Reshaping a helical minibinder against GldH, substitution by substitution

The target is the gliding motility protein GldH from Prevotellaceae, possibly a single domain of it: MKHKIVVTLTALILCVACEENRVYHQYRHTPIEGWEKVEALSFDVPPLARAGRYATYLELRANNSYPYMSLALIVEQTVYPSMRQRVDTLTCPLVDSHGNAKGNGVSYRQYRFTVSQTQLREADSLHIVVRHNMQRDILPGIADVGIAVDKVDK

The starting design is a 63-residue minibinder: NPQQEEDEQLYYKFAKLLLKLKELKAQGGGNDEEIEKQIQQVEQQFQQFMQQMEQRRQRARSQ

Here is the predicted structure of the unmutated complex.
């Protein structure tokens, strides 16, 4: 009893601490007909309460009908008020070297990829734009695209 | 540049106000609905300002 209670309380405290570092977490749905190459997904990170080092993560929910082994993405991040900009191109592997699906889930799979780490100032805000960069215009099989931003120093 | 400096000053006024309101909501115990209405109003004004600032800087860059 005492041993299990202590372990349970420790796990709960760790989960609370992890949530303090997350400053933004949002998803955008893509159309059931497919995600068009010209369709930018926009994410607005509100002004940051603290200066520090921040990591941007790209998150995906892909259904089982996604036909490719990877997903190519372009992620553009603009910092305000400076308007400093960066563009990151990602090739997100969705299967491992044995051809097995990566990610978690049964009816669809969830993935997370690191985009960047950057130093940001108090009151900075971000505008983040995501597009796919596959060779076809209408991309089937992606249900949601998400952005998470965590403070990673301290 | 006077316009850019004015824009940045107004940006920081909005950003610091939003940060203060969110801090009050997190600490404040009781009247979250009223504070949330103020946050939404400031966020709307901030978004309109951000669009105007972006347009001014894009025009300046293209000249």
């Amino acid at each position: 009893m005492k041993h299990k209670i202590v372990v349970t309380l420790t796990a709960l405290i760790l989960c609370v601490a992890c949530e303090e570092n997350r400053v933004y977490h949002q998803y955008r749905h893509t159309p059931i007909e497919g995600w068009e190459k010209v369709e930018a997904l926009s994410f607005d990170v509100p002004p940051l309460a603290r200066a520090g080092r921040y990591a941007t993560y790209l998150e995906l929910r892909a259904n089982n009908s996604y036909p490719y082994m990877s997903l190519a993405l372009i992620v553009e991040q603009t910092v305000y008020p400076s308007m400093r900009q960066r563009v990151d191109t990602l090739t997100c592997p969705l299967v491992d070297s044995h051809g097995n699906a990566k990610g978690n889930g049964v009816s669809y799979r969830q993935y997370r990829f690191t985009v960047s780490q950057t130093q940001l100032r108090e009151a900075d805000s971000l505008h983040i734009v995501v597009r796919h960069n596959m060779q076809r215009d209408i991309l089937p099989g992606i249900a949601d695209v998400g952005i998470a931003v965590d403070k990673v120093d301290k | 540049n006077p316009q850019q400096e004015e824009d940045e000053q107004l940006y920081y006024k909005f950003a610091k106000l939003l940060l203060k309101l969110k801090e009050l909501k997190a600490q404040g115990g009781g009247n979250d609905e009223e504070i949330e209405k103020q946050i939404q109003q400031v966020e709307q004004q901030f978004q309109q300002f951000m669009q105007q600032m972006e347009q001014r800087r894009q025009r300046a860059r293209s000249q």

The site on the target combines strand residues D44, T78, Y80, M83, Q85 and S125 with loop residues P46, P47, L48, A49, P81, S82, A123 and D124. The binder meets it with two helices. On the first, Y11 lies against the target's Y80 and P81 and forms hydrogen bonds with S125 and with the backbone of Y80, A123 and S125. The binder's E8 and Y12 also touch target P81, while its A15, L18 and L19 gather around target P47, with L19 extending to L48, A49 and A123. On the second helix, F46 meets the target's P47, M50 its Y80, M53 both Y80 and M83, and R57 M83.

Every structure and every effect on binding described here is computed, and none has been measured. Each mutant is built on the running best, initially the starting design, and compared with it. Substitutions are always in the binder.

For binding to the target, S62->N is predicted to be inconsequential. This position lies at the far end of the second helix, where neither serine nor asparagine makes lasting contact with the target. The binder's A15 picks up a contact with target A123, to no evident benefit, and the starting design remains the running best.

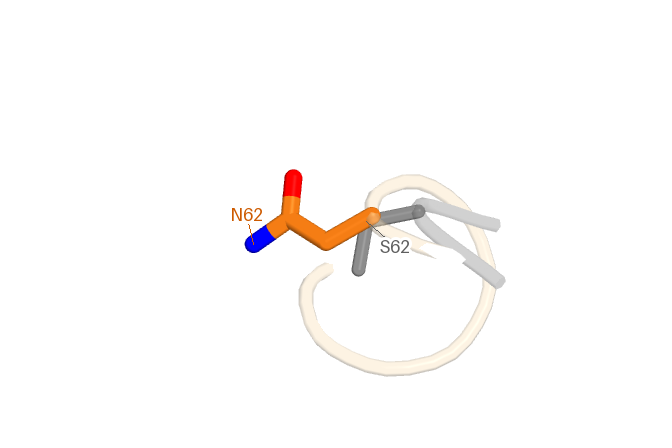
The S62->N site, with no target residue near enough to draw; in all close-ups the old side chain is gray, the new one orange and target residues blue. Each close-up shows one of several predicted models, with close polar atoms joined by dashes; the text counts only contacts that most of the models share.

Adding Y11->H to the binder is expected to leave binding about the same. Histidine gives up tyrosine's hydrogen bonds to the target backbone, but it still lies against Y80 and P81, still hydrogen-bonds to S125, and now touches D124. Meanwhile target P81 loses the binder's Y12 and gains its M53. A smaller aromatic ring with a polar group can apparently do much of the same job. With no gain, Y11 stays.

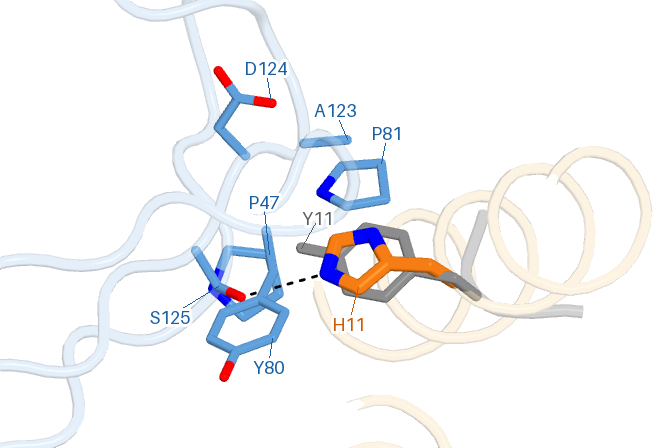
Y11->H among target residues P47, Y80, P81, A123, D124 and S125.

The modelled outcome of A15->I for engagement of the target is a large loss. Alanine, in the first helix, sits against the target's P47, and isoleucine reaches both P47 and A123. However, the binder's Y11 loses its hydrogen bonds to the backbone of Y80 and S125, and L19 comes away from P47. New contacts elsewhere, including a salt bridge from binder E8 to target R121, do not compensate. The branched side chain is probably too bulky for so close an approach and shifts the helix. A15 is kept.

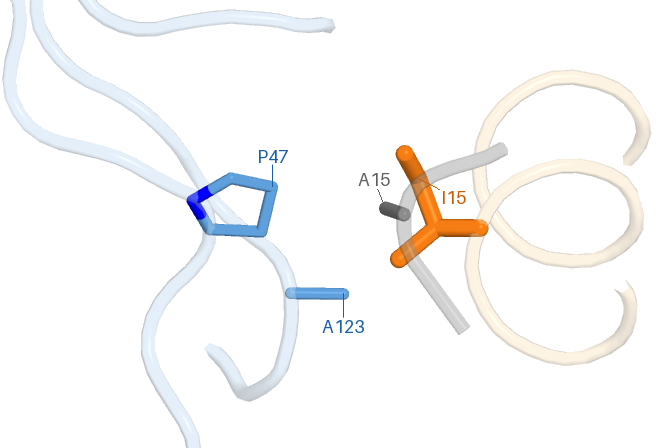
A15->I beside target residues P47 and A123.

With E54->F, the binder's predicted hold on the target is essentially unchanged. The glutamate, on the second helix, only grazes the target's Y80 and M83, whereas phenylalanine rests against M83. A ring next to methionine is reasonable chemistry, but the added contact brings no clear advantage here and is not carried forward.

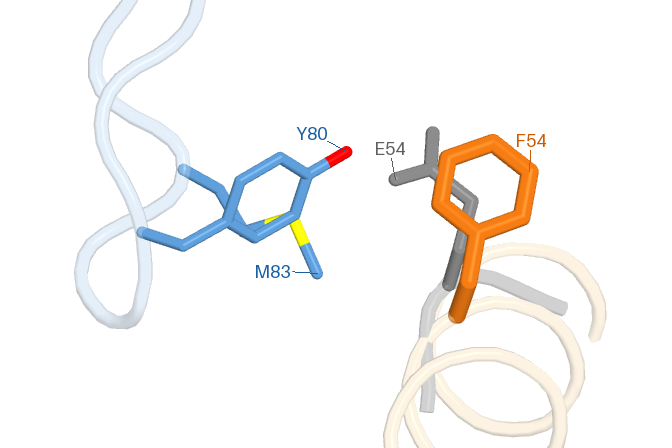
E54->F with target residues Y80 and M83.

For binding, R57->F is predicted to be beneficial. One helical turn further along, arginine and phenylalanine both lie against the target's M83, so the partner does not change. The likely difference is the quality of the contact: a flexible, charged side chain gives way to a flat nonpolar face, which suits methionine's sulfur and methyl group. This mutant becomes the running best.

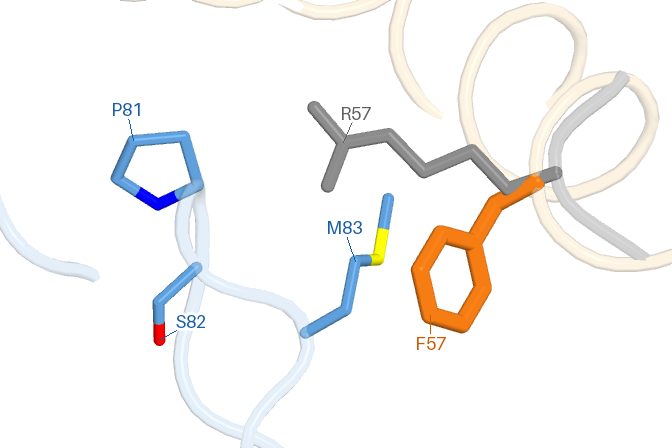
R57->F near target residues P81, S82 and M83.

Adding Y12->L/A26->E/Q51->E is expected to make binding tighter. In the running best, Y12 on the first helix touches the target's P81 and A123 and hydrogen-bonds to R121, while leucine merely brushes A123. Positions 26 and 51 stay clear of the target before and after. The contacts do not explain the gain, and since the substitutions arrive together, none can be given the credit. All three are carried forward in the new running best.

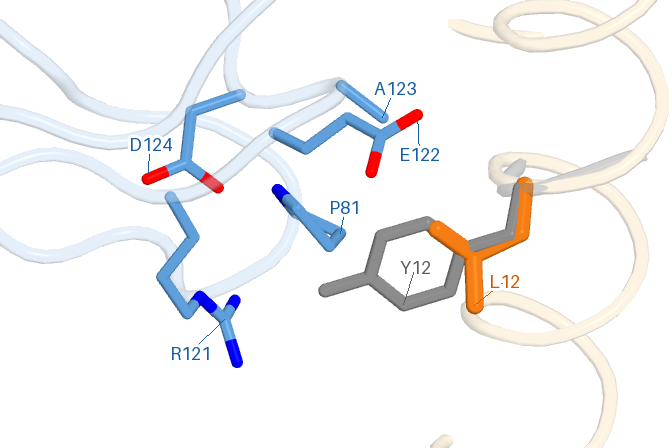
Y12->L, shown with target residues P81, R121, E122, A123 and D124.

The computed outcome of D7->N is a loss of binding. Neither side chain at this early position in the first helix has a stable partner on the target, so the contacts offer no explanation. Removing a negative charge might affect the helix or longer-range electrostatics, but that is conjecture. D7 is retained.

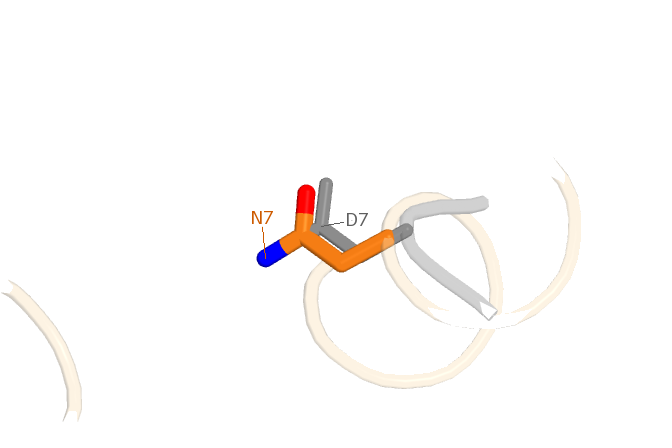
The D7->N site, with no target residue close enough to show.

With M53->F, the modelled grip on the target stays about the same. Methionine here on the second helix touches the target's M83, and phenylalanine touches P81 as well. Either hydrophobic side chain seems adequate for this patch, and the running best keeps its methionine.

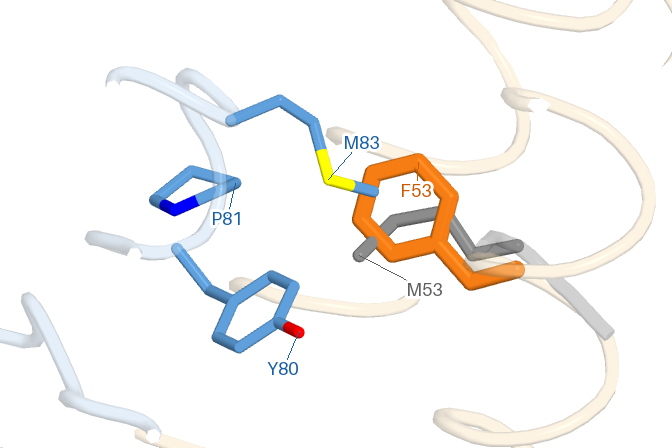
M53->F alongside target residues Y80, P81 and M83.

For binding to the target, M50->F is predicted to be harmful. Both side chains lie against the target's Y80, but with phenylalanine on the second helix, Y11 on the first loses its hydrogen bonds to the backbone of Y80, A123 and S125. Fresh contacts from binder L12 to target P81 and from binder K16 to target A123 do not make up the difference. A rigid ring plausibly crowds a space that methionine can bend to fit, so M50 stays.

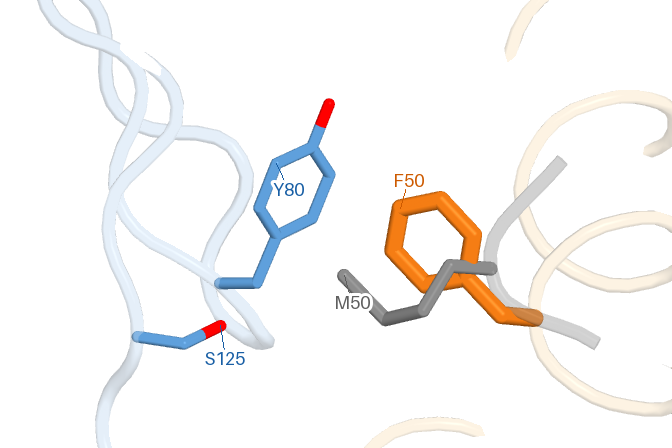
M50->F next to target residues Y80 and S125.

Adding Y11->N is expected to make binding much weaker. Tyrosine supplies both a ring against the target's Y80 and P81 and hydrogen bonds around S125. With asparagine, the binder can no longer be placed reliably on the target, so no new contacts can be described. Since histidine is tolerated, the comparison suggests that hydrogen-bonding ability alone is insufficient and that the size and flat surface of a ring matter. The substitution is dropped.

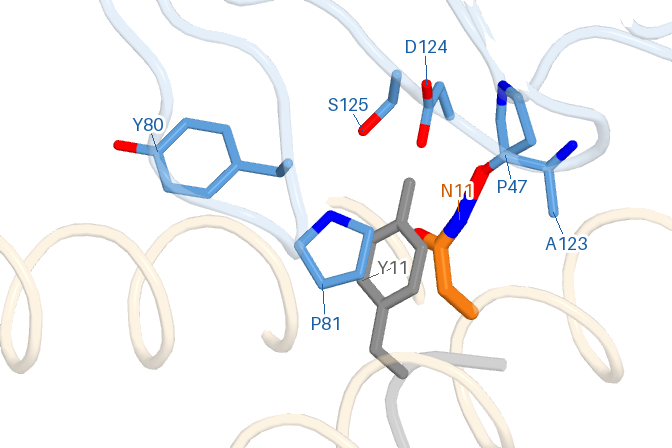
Y11->N, with target residues P47, Y80, P81, A123, D124 and S125.

The predicted outcome of D7->N/F46->L/S62->N for engagement of the target is a loss. Positions 7 and 62 remain out of contact. On the second helix, F46 rests against the target's P47, which the smaller leucine hardly reaches. The binder's L12 and M53 gain contact with target P81, while Y11 loses its hydrogen bond to the Y80 backbone. Poorer coverage of the proline may contribute, but D7->N is unfavorable by itself, so the blame cannot be pinned on leucine. None of the three is kept.

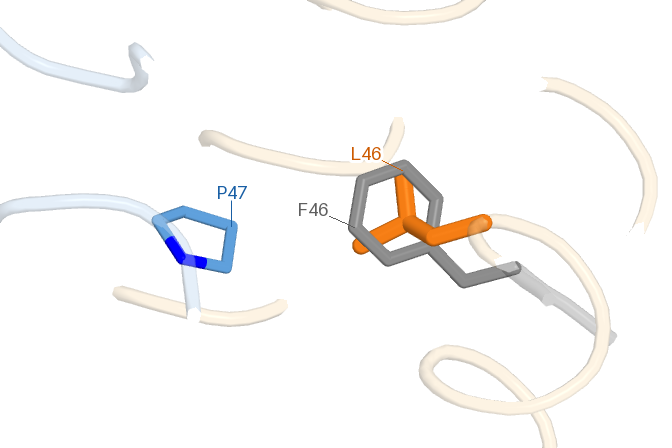
F46->L beside target residue P47.

With E54->M, the binder's computed hold on the target tightens. In the running best, the glutamate hydrogen-bonds to the target's Y80. Methionine trades that bond for nonpolar contact with T78 and M83. The binder's M53 also gains target P81, although A15 loses target A123. The earlier phenylalanine at position 54, tried before F57 was in place, met M83 without benefit, so hydrophobicity alone may not be enough; a flexible chain that also reaches T78 seems to fit better. This mutant is the new running best.

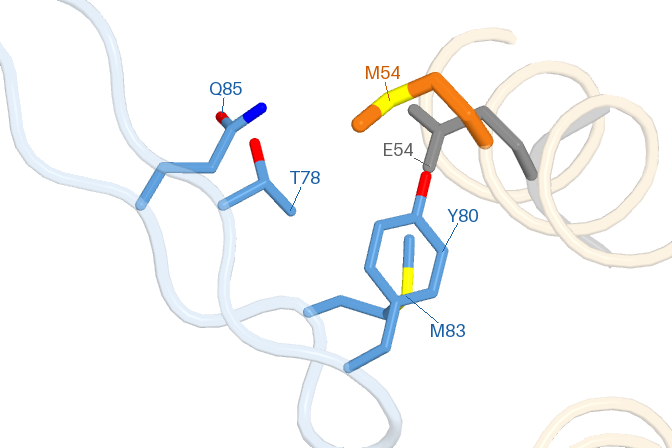
E54->M among target residues T78, Y80, M83 and Q85.

For binding, E23->A/N31->D/F49->V is predicted to make little difference. These positions lie in the first helix, the connecting loop and the second helix, respectively, and none engages the target with either side chain. The binder's F57 gains a contact with target Q85 without a clear benefit, and the running best stands.

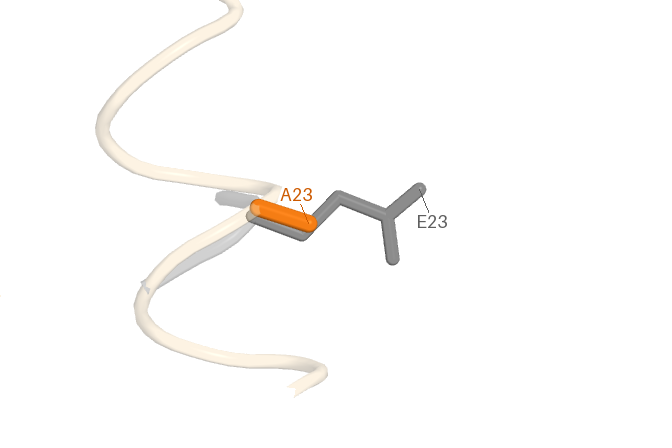
The E23->A site, with no target residue within drawing distance.

Adding E6->A is expected to leave binding as it is. Neither glutamate nor alanine at this position near the start of the first helix holds on to the target. Removing the charge next door at D7 is unfavorable, so the two acidic positions do not appear equivalent. E6 stays.

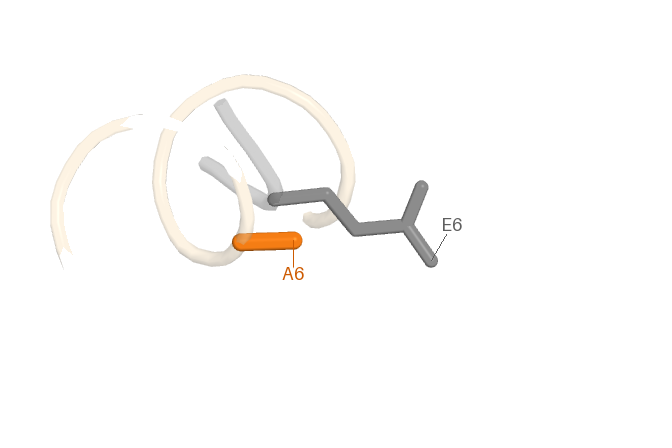
The E6->A site, where no target residue is near enough to appear.

The modelled outcome of F46->Y is a loss of binding. Tyrosine keeps the contact with the target's P47, and its hydroxyl adds a hydrogen bond to S125. Yet the binder's Y11 loses its bond to the Y80 backbone, M53 leaves target P81, and M54 moves from target T78 to Y80. Because S125 is already a partner of Y11, the extra hydroxyl may intrude on that arrangement and displace the second helix, costing more than the new bond provides. F46 is retained.

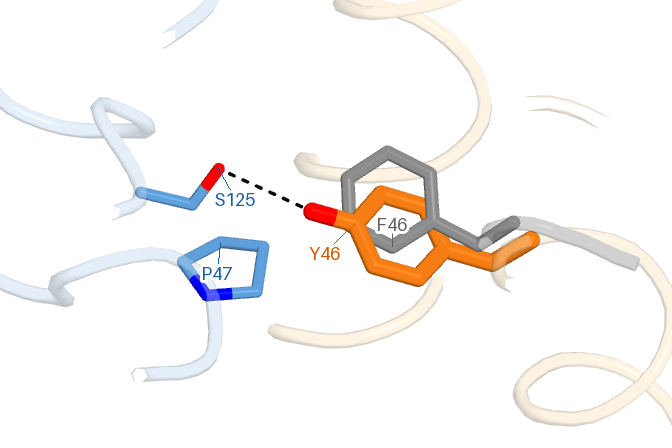
F46->Y with target residues P47 and S125.

With D32->P/Q47->K/S62->N, the predicted hold on the target is about the same. Positions 32 and 62, at opposite ends of the second helix, make no lasting contact. The binder's Q47 only skims the target's D44, and lysine forms a salt bridge with it. Salt bridges at the edge of an interface compete with water and often add little, which may be the case here. The set is not adopted.

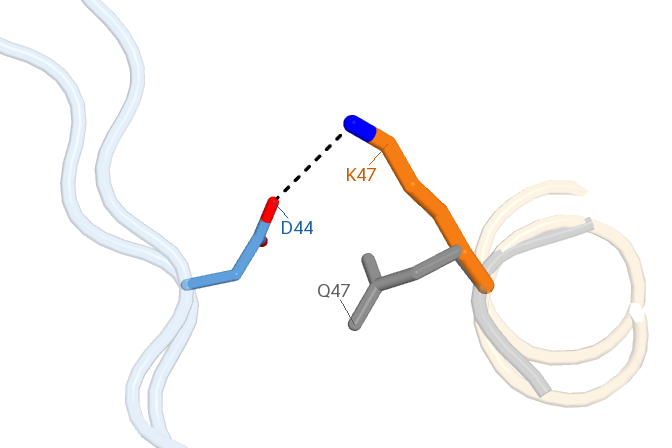
Q47->K and target residue D44.

For binding to the target, R56->E is predicted to be inconsequential. Although it neighbors F57 on the second helix, position 56 has no regular partner on the target with either side chain. Even a charge reversal appears tolerated here, and the running best is unchanged.

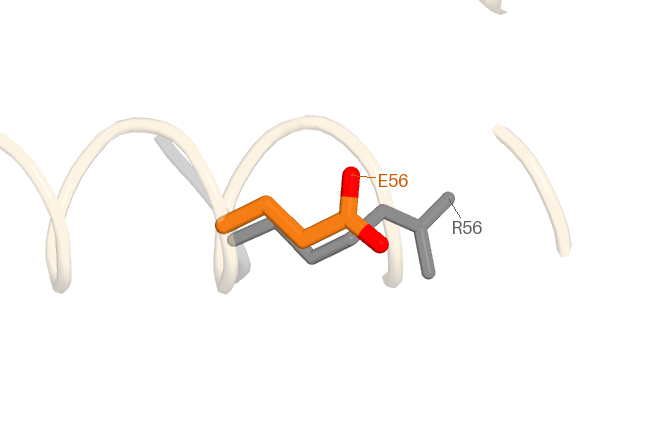
The R56->E site, with no target residue close enough to draw.

Adding E23->A alone is expected to make binding no different. Both side chains at this first-helix position remain clear of the target, in keeping with the neutral result when the same substitution came with two others. E23 stays.

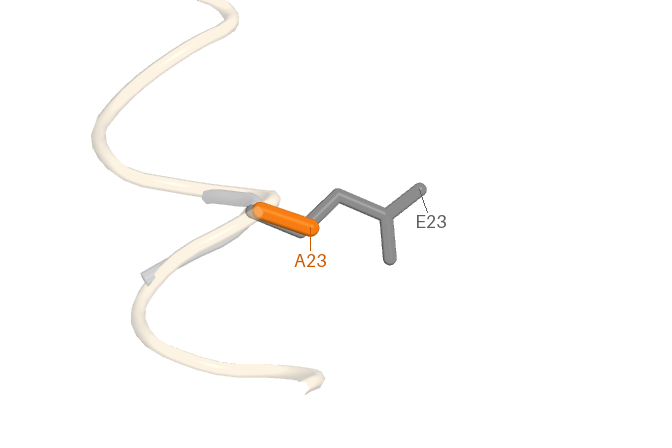
E23->A, with no target residue near enough to be shown.

The computed outcome of Y11->V/F46->Y/M50->L for engagement of the target is a loss. Valine keeps only the contact with the target's P81, giving up Y80 and all of Y11's hydrogen bonds. Y46 lies against target P47 and S125 and hydrogen-bonds to the latter, while L50 touches target Y80 as methionine did. The binder's L12 and A15 gain contacts, but M53 loses target P81 and M54 loses target T78. Removing the ring at position 11 is a plausible cost, though F46->Y is unfavorable alone and the effects cannot be separated. The mutant is discarded.

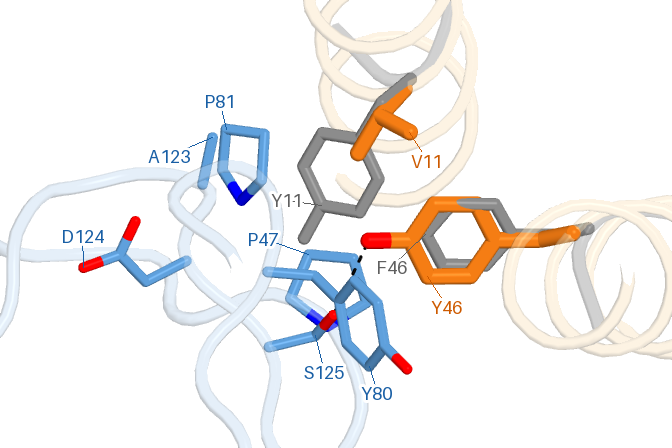
Y11->V and F46->Y among target residues P47, Y80, P81, A123, D124 and S125.

The overall best carries Y12->L/A26->E/Q51->E/E54->M/R57->F. It is predicted to bind far better than the starting design, with a confidently modelled interface, and its sequence is: NPQQEEDEQLYLKFAKLLLKLKELKEQGGGNDEEIEKQIQQVEQQFQQFMEQMMQRFQRARSQ

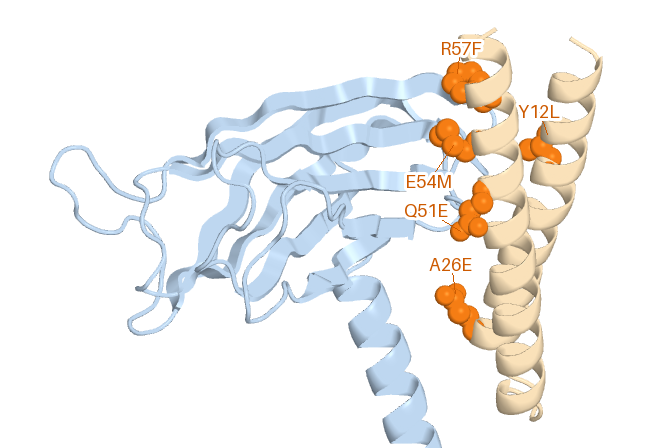
The whole final complex, with the target pale blue, the binder pale orange and the side chains that differ from the start as orange spheres.

Against this target, the predictions favor an aromatic ring that can hydrogen-bond at binder position 11, beside the target's Y80, P81 and S125: tyrosine serves, and histidine does about as well. Around target P47, they favor a small alanine at 15 and phenylalanine at 46, accompanied by L18 and L19, which were never varied. Against target Y80, they prefer flexible methionine to phenylalanine at 50. The clearest room for gain lies around target M83 and T78, where methionine at 54 and phenylalanine at 57 outperform charged side chains, and either methionine or phenylalanine suits 53. L12, E26 and E51 are favored as a group, and D7 is worth keeping, though the contacts explain neither preference.

The predictions argue against a small polar side chain at 11, branched bulk at 15, an added hydroxyl at 46 and a rigid ring at 50. Most other changes away from the target have little predicted effect, and an extra hydrogen bond or salt bridge is no guarantee of a gain. What they favor overall is better nonpolar coverage around the target's M83 that leaves the close fit at P47, Y80 and S125 undisturbed.